Designing a minibinder for YfcL

The target is YfcL, an uncharacterized protein from Escherichia coli.

Target sequence: MIAEFESRILALIDGMVDHASDDELFASGYLRGHLTLAIAELESGDDHSAQAVHTTVSQSLEKAIGAGELSPRDQALVTDMWENLFQQASQQ

The site is mostly helical. YfcL presents L25, F26, G29, Y30, G33, T36, L37 and A40, along with the acidic D22, D23, E43, E69 and D74 and the basic R32 and R73. The binder has 69 residues and meets this surface with two helices.

Starting binder: SPERRAELRSYIAGLKAILRINGDVLAKLKEEYAAKGGKSEDLKRKIAVLQLQMQAITDAIEEHKRQLQ

In silico complex, binder last:
Amino acid sequence: MIAEFESRILALIDGMVDHASDDELFASGYLRGHLTLAIAELESGDDHSAQAVHTTVSQSLEKAIGAGELSPRDQALVTDMWENLFQQASQQ
Amino acid sequence: SPERRAELRSYIAGLKAILRINGDVLAKLKEEYAAKGGKSEDLKRKIAVLQLQMQAITDAIEEHKRQLQ
Repeated sequence: MIAEFESRILALIDGMVDHASDDELFASGYLRGHLTLAIAELESGDDHSAQAVHTTVSQSLEKAIGAGELSPRDQALVTDMWENLFQQASQQ
Repeated sequence: SPERRAELRSYIAGLKAILRINGDVLAKLKEEYAAKGGKSEDLKRKIAVLQLQMQAITDAIEEHKRQLQ
């Protein structure tokens, strides 16, 4: 379940329109990293649901944004991209 | 147990795959940084952030490998 959900999100990232812009290329890699680390964190626990993935990734993004990792433009792009990816993967 | 070891190997494989893909992203960002004369603060920040994240992925791989012993 969790591995299949991760695979759906990663496939959606790969299928996104041309990564010509620096911002979009960065955001894709940034989200891949947050996702894979969240999955690694969840593997040892009891909650392997899509909601647990959403919570864990969203919390890691919030922490990184609060630490000042991203410009305001990158914050918006990454946040919007994550929510869209999650919604699309959840519709499957 | 054989099941736990299979799980660990699967997670390691997944982490390694993402590390390779993000390595390609990093290389492309570095190319653009050089193309802009090495002066884009935005690209410098993106590169540093991605490098730090790739180190976290590497650390996770090593942790999972330790559990396989």

All structures and binding outcomes here are computer predictions, not measurements. Each round makes changes to the running best, initially the starting binder, and is compared with it.

1. What does Q53A do in the binder's second helix? Prediction: the design ranks far worse, and the change is dropped. Glutamine lies against target Y30 and G33 and hydrogen-bonds to the Y30 backbone, whereas alanine only grazes Y30. The short side chain probably leaves space unfilled, and new salt bridges elsewhere do not compensate.

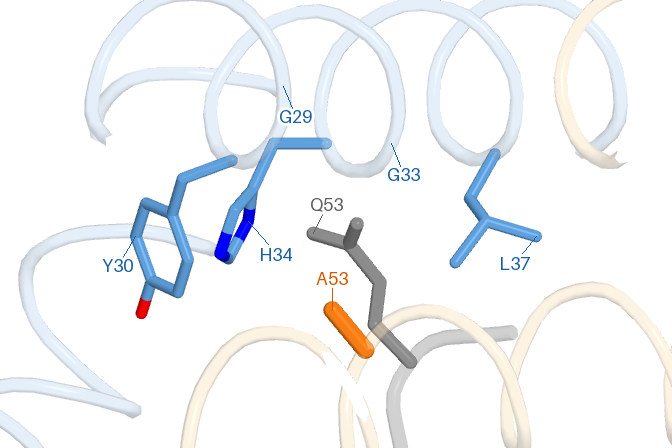
Q53A near target Y30 and G33, with the old side chain gray, the new one orange and target residues blue. Dashes in these pictures mark polar contacts in a single prediction; only those that persist from model to model count as bonds in the text.

2. How does I57W, a turn further along, fare? Prediction: it is expected to weaken binding greatly, so isoleucine stays. Isoleucine rests on target T36 and L37. Tryptophan may be too bulky here, but the variant cannot be placed reliably on the target, so there are no contacts to confirm this.

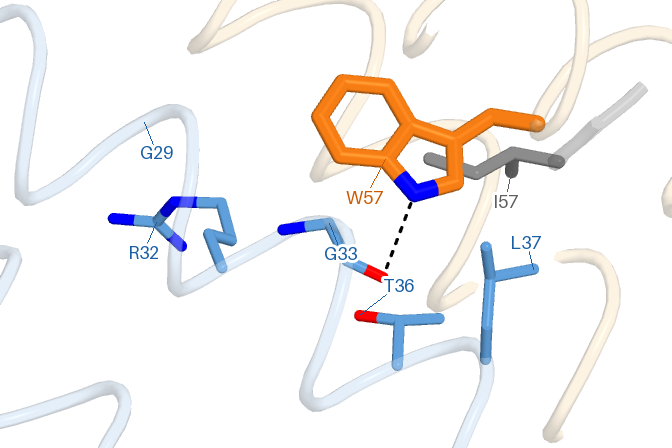
I57W near target G33, T36 and L37.

3. What happens when I18V, E32R and Q53A come together? Prediction: the set ranks about the same and is not kept. Binder V18 retains target R32 and T36 but loses L10. Binder R32 replaces a like-charge pairing with a salt bridge to target D22, while A53 touches only target Y30. Since Q53A alone is very costly, its companions appear to offset it, plausibly through the improved charge match.

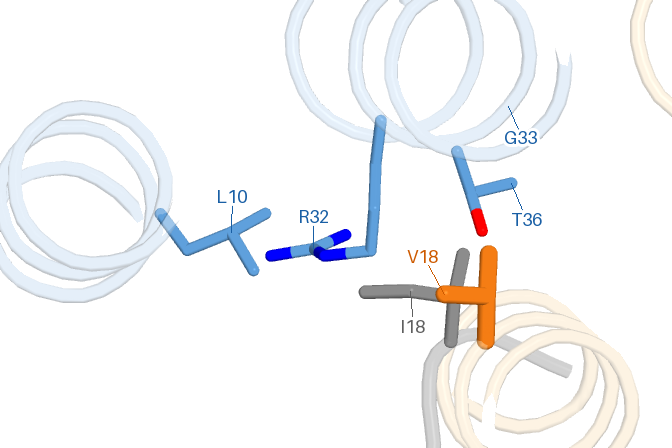
I18V with target L10, R32 and T36.

4. What is the effect of R4E, V25T and Q53L? Prediction: this combination ranks worse and is set aside. Binder position 4 loses its salt bridge to target E43, while T25 keeps valine's contact with target L25. Binder L53 covers target Y30, G33 and H34, but its side chain cannot hydrogen-bond. Either polar loss could contribute.

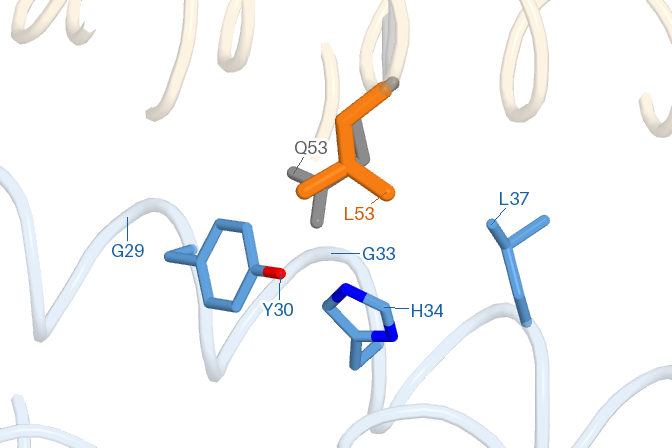
Q53L with target Y30, G33 and H34.

5. Does G14A in the first helix make a difference? Prediction: the ranking is essentially unchanged, and glycine stays. Glycine only brushes target T36, and alanine only brushes target E6. Alanine generally suits a helix better, but this position seems too peripheral to matter much.

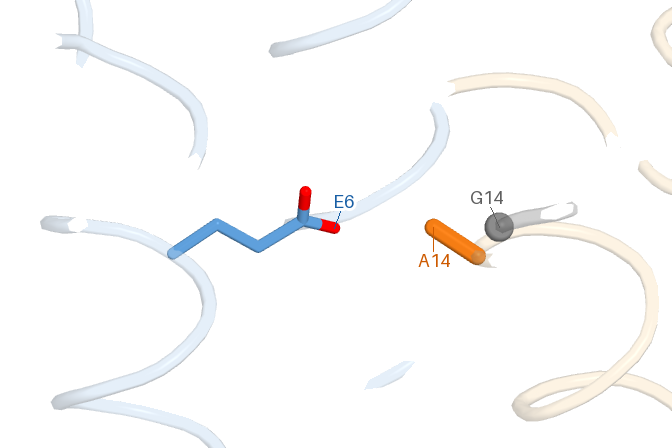
G14A near target E6.

6. What follows from Y11Q with L15F? Prediction: the pair is expected to strengthen binding and joins the running best. Binder Y11 leans on target E43; glutamine hydrogen-bonds to it and touches target A40. Binder L15 meets only target T36, whereas phenylalanine also covers L37 and A40. A polar partner for the acid and a broader nonpolar surface may both help, although binder R4 loses its salt bridge.

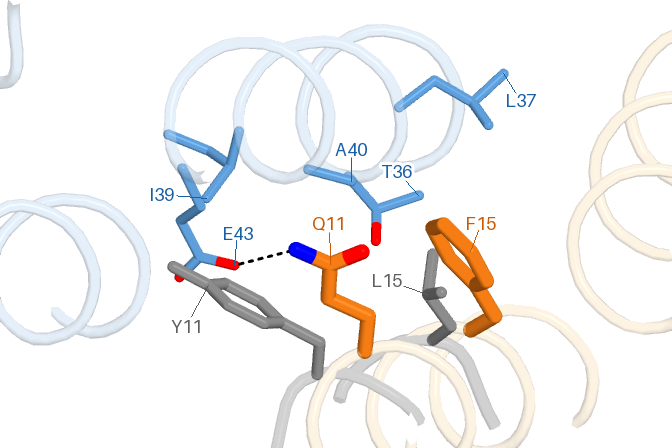
L15F and Y11Q with target T36, L37, A40 and E43.

7. What does E32R do on its own? Prediction: it ranks better and is carried forward. The binder's glutamate puts negative charge beside target D22. Arginine forms a salt bridge there, hydrogen-bonds to the backbone of target A20 and lies along target L25. Turning repulsion into attraction is the likely reason. Binder Q53 loses its hydrogen bond to target Y30, suggesting that this bond is dispensable.

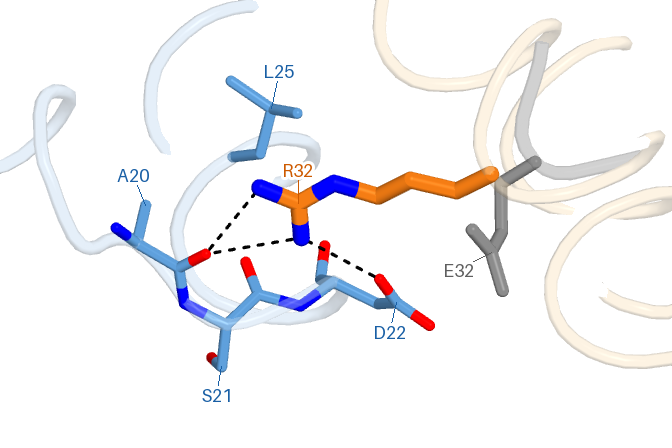
E32R with target A20, D22 and L25.

8. How does the design respond to L52A in the second helix? Prediction: modelled binding weakens, and leucine is retained. Leucine rests against E69 in a target loop, while alanine makes no lasting contact. Even a charged residue has nonpolar carbons, and covering these may be what the longer side chain contributes.

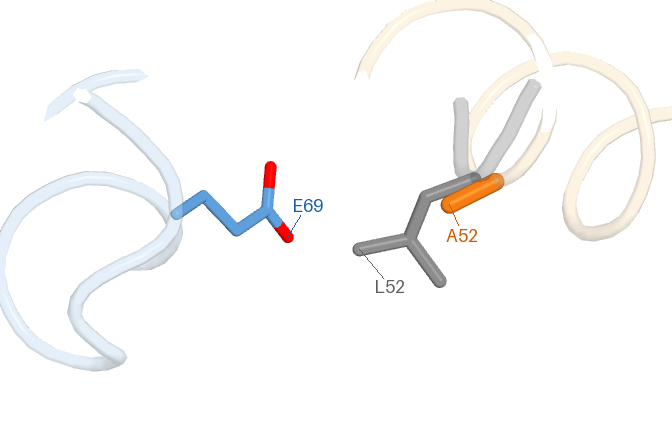
L52A beside target E69.

9. What about F15H together with L52A? Prediction: the pair ranks worse and is not adopted. Histidine hydrogen-bonds to target T36 and still touches L37, but gives up phenylalanine's contact with A40. Binder A52 again loses target E69. Because L52A is already unfavorable alone, histidine's own effect is uncertain.

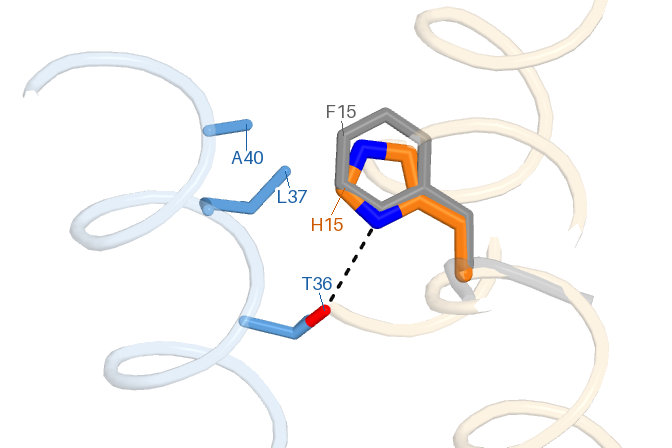
F15H with target T36, L37 and A40.

10. Where do E7L, I18A and V49A leave the design? Prediction: it ranks slightly better and becomes the running best. Binder L7 replaces an acid near target E43 with an uncharged contact. Both alanines give up surface: A18 keeps target T36 but loses R32, and A49 keeps target F26 but loses Y30 and L70. Reduced repulsion may explain the small gain, as may a new salt bridge from binder D42 to target R73; no change is isolated.

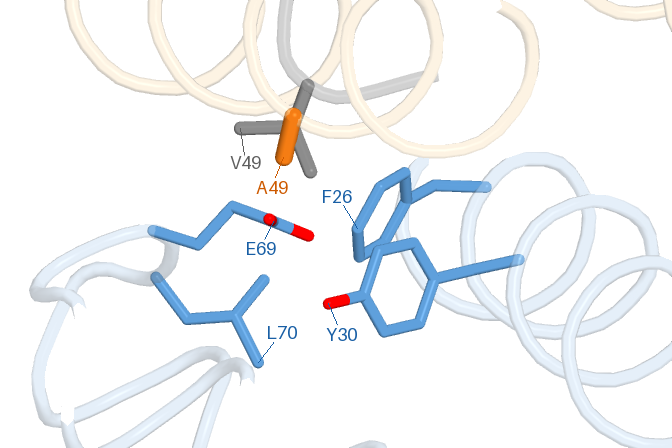
V49A with target F26, Y30, E69 and L70.

11. Does I21L in the first helix alter the outcome? Prediction: the design ranks about level, so isoleucine remains. Both side chains lie against target R32. They are equal in size and both nonpolar, and the position of the branch appears unimportant here.

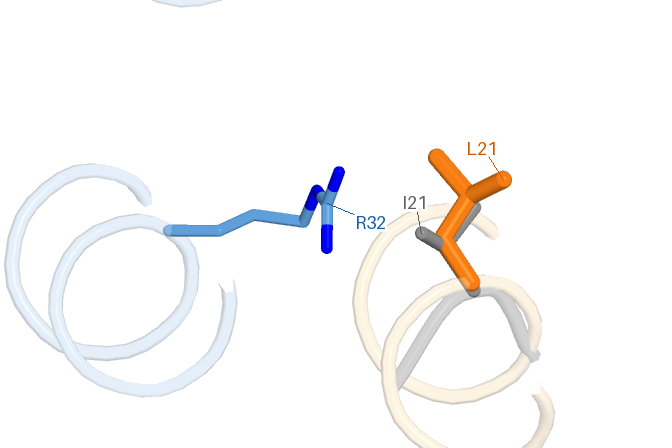
I21L beside target R32.

12. What comes of combining I21L, N22D and L52A? Prediction: the set is expected to be tolerated, without a gain, and is not kept. Binder L21 still meets target R32. At binder position 22, aspartate trades asparagine's hydrogen bond to the target G29 backbone for a salt bridge with target R32. Binder A52 now keeps contact with target E69, which may explain why the cost seen in round 8 is not apparent.

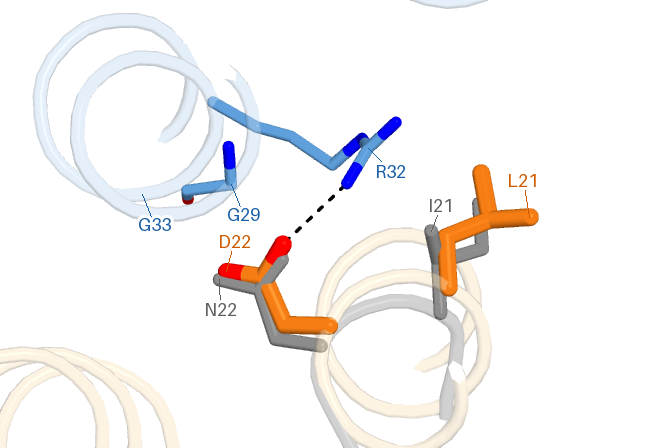
N22D and I21L with target G29, R32 and G33.

13. How do Q11L, N22D and V25T compare with the running best? Prediction: they rank slightly worse and are dropped. Binder L11 touches target A40 and E43 but lacks glutamine's hydrogen bonds to them. Binder D22 loses the bond to target G29, this time without a salt bridge in return, and T25 stays on target L25. The missing hydrogen bonds could account for the small decline.

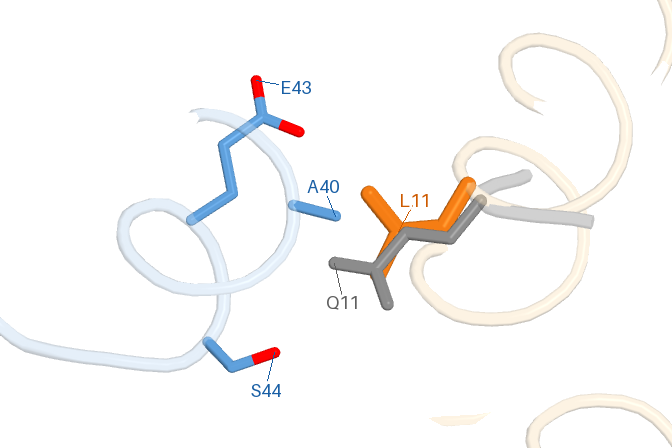
Q11L with target A40, E43 and S44.

14. What does V25Q bring to the first helix? Prediction: computed binding is about the same, and valine stays. Glutamine preserves the contact with target L25 and adds hydrogen bonds to its backbone and to target S28. These may merely repay the cost of taking an amide out of water, or be offset elsewhere, since binder D42 loses its salt bridge to target R73.

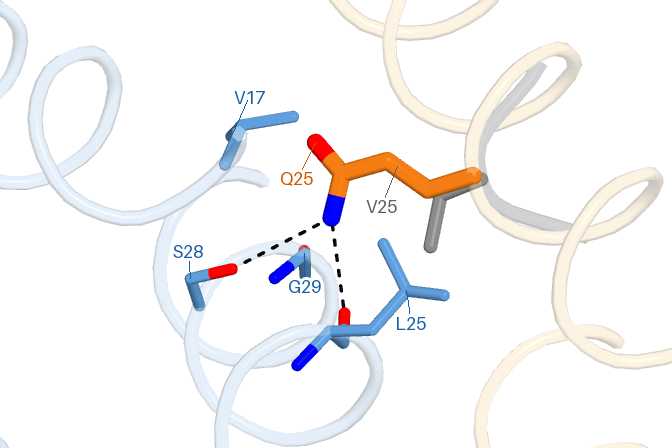
V25Q with target V17, L25 and S28.

15. What is the result of K36S with K46M? Prediction: the ranking hardly moves, and both lysines are retained. Serine gives up a salt bridge to target D22. Methionine gives up those to target D23 and D74, but keeps F26 and touches D22. It also removes a positive charge near target R73, and binder D42 is no longer close to target D22 and D23. Lost attraction and reduced repulsion may roughly cancel.

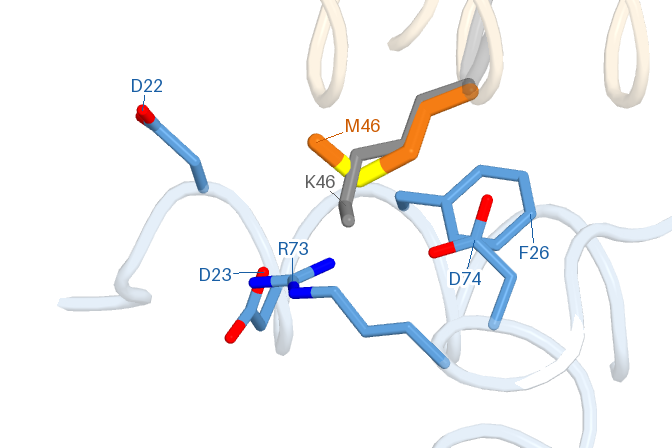
K46M with target D22, D23, F26, R73 and D74.

16. How do Q11W, N22D and A49V fare together? Prediction: they are expected to be highly damaging and are not carried forward. Binder W11 spreads over target A40, E43 and S44, keeping a hydrogen bond to E43 but losing the one to the A40 backbone. Binder D22 scarcely reaches target G29, while V49 adds target Y30, E69 and L70. Lost backbone bonds or crowding by tryptophan may contribute, but the contacts do not explain so large a drop.

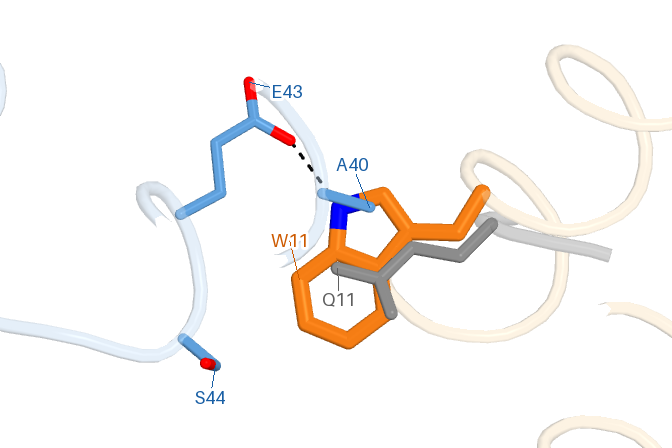
Q11W with target A40, E43 and S44.

17. What happens with F15S and I57A? Prediction: the design ranks far worse, and neither change is kept. Binder F15 covers target T36, L37 and A40, and I57 meets the same L37 from the other helix. Serine hardly reaches T36, and alanine only skims L37. Shrinking both probably uncovers a shared nonpolar patch, though the cost cannot be divided between them.

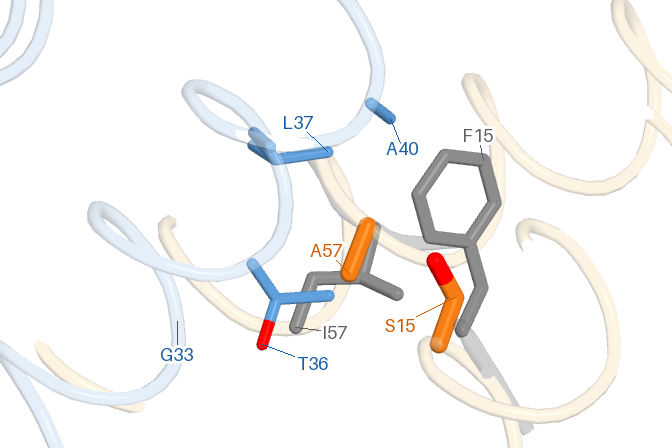
F15S and I57A with target T36, L37 and A40.

18. What do I21P, V25S and E41P do? Prediction: the design ranks about the same, and the running best stands. Binder P21 keeps the contact with target R32, S25 largely withdraws from target L25, and position 41 has no stable contact before or after. Proline often fits near the start of a helix, as at 41, but usually disrupts the middle. The contacts do not explain its tolerance at 21.

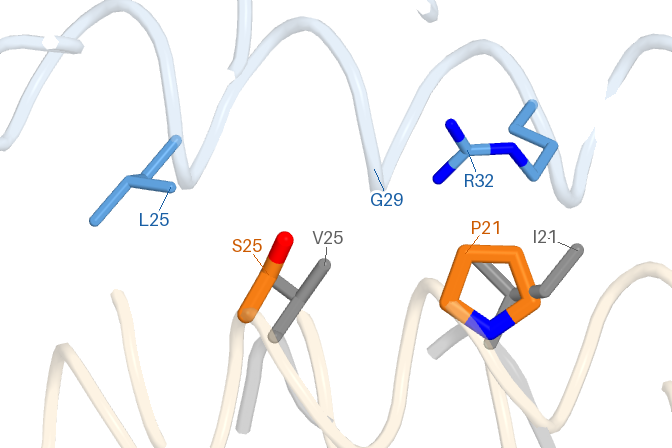
V25S and I21P with target L25, G29 and R32.

The best design overall is that of round 10, carrying E7L, Y11Q, L15F, I18A, E32R and V49A. It ranks far better than the starting binder, and its interface is predicted with confidence.

Final binder: SPERRALLRSQIAGFKAALRINGDVLAKLKERYAAKGGKSEDLKRKIAALQLQMQAITDAIEEHKRQLQ

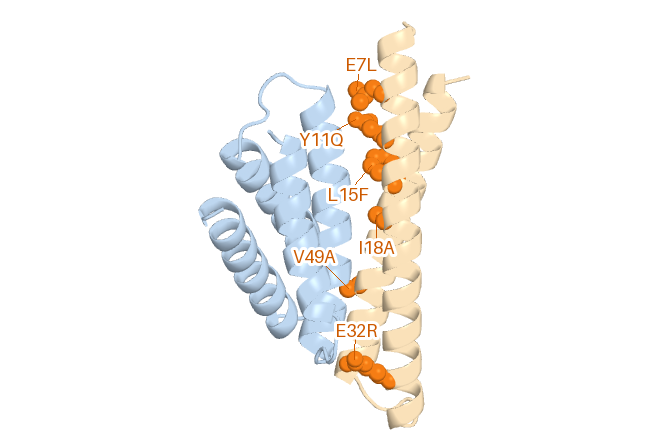
The final complex, with the target pale blue, the binder pale orange and the side chains that differ from the start as orange spheres.

What does YfcL want from a binder? The predictions favor nonpolar cover for target T36, L37 and A40, supplied by binder F15 and I57. They favor glutamine over alanine at binder position 53, against target Y30 and G33, and arginine over glutamate at position 32, facing target D22. The best design also has an uncharged residue at 7, hydrogen-bonding amides at 11 and 22, and leucine at 52 reaching target E69, though the evidence for these is less direct or depends on context.

Binder positions 18 and 49 can be small, and 14, 21 and 25 appear permissive, as do 36 and 46 when changed together. The predictions argue against tryptophan at 57, shrinking 15 and 57 together, and combining Q11W, N22D and A49V. Overall, they favor side chains matched in size and charge to the local surface, and extra contacts alone do not ensure a better rank.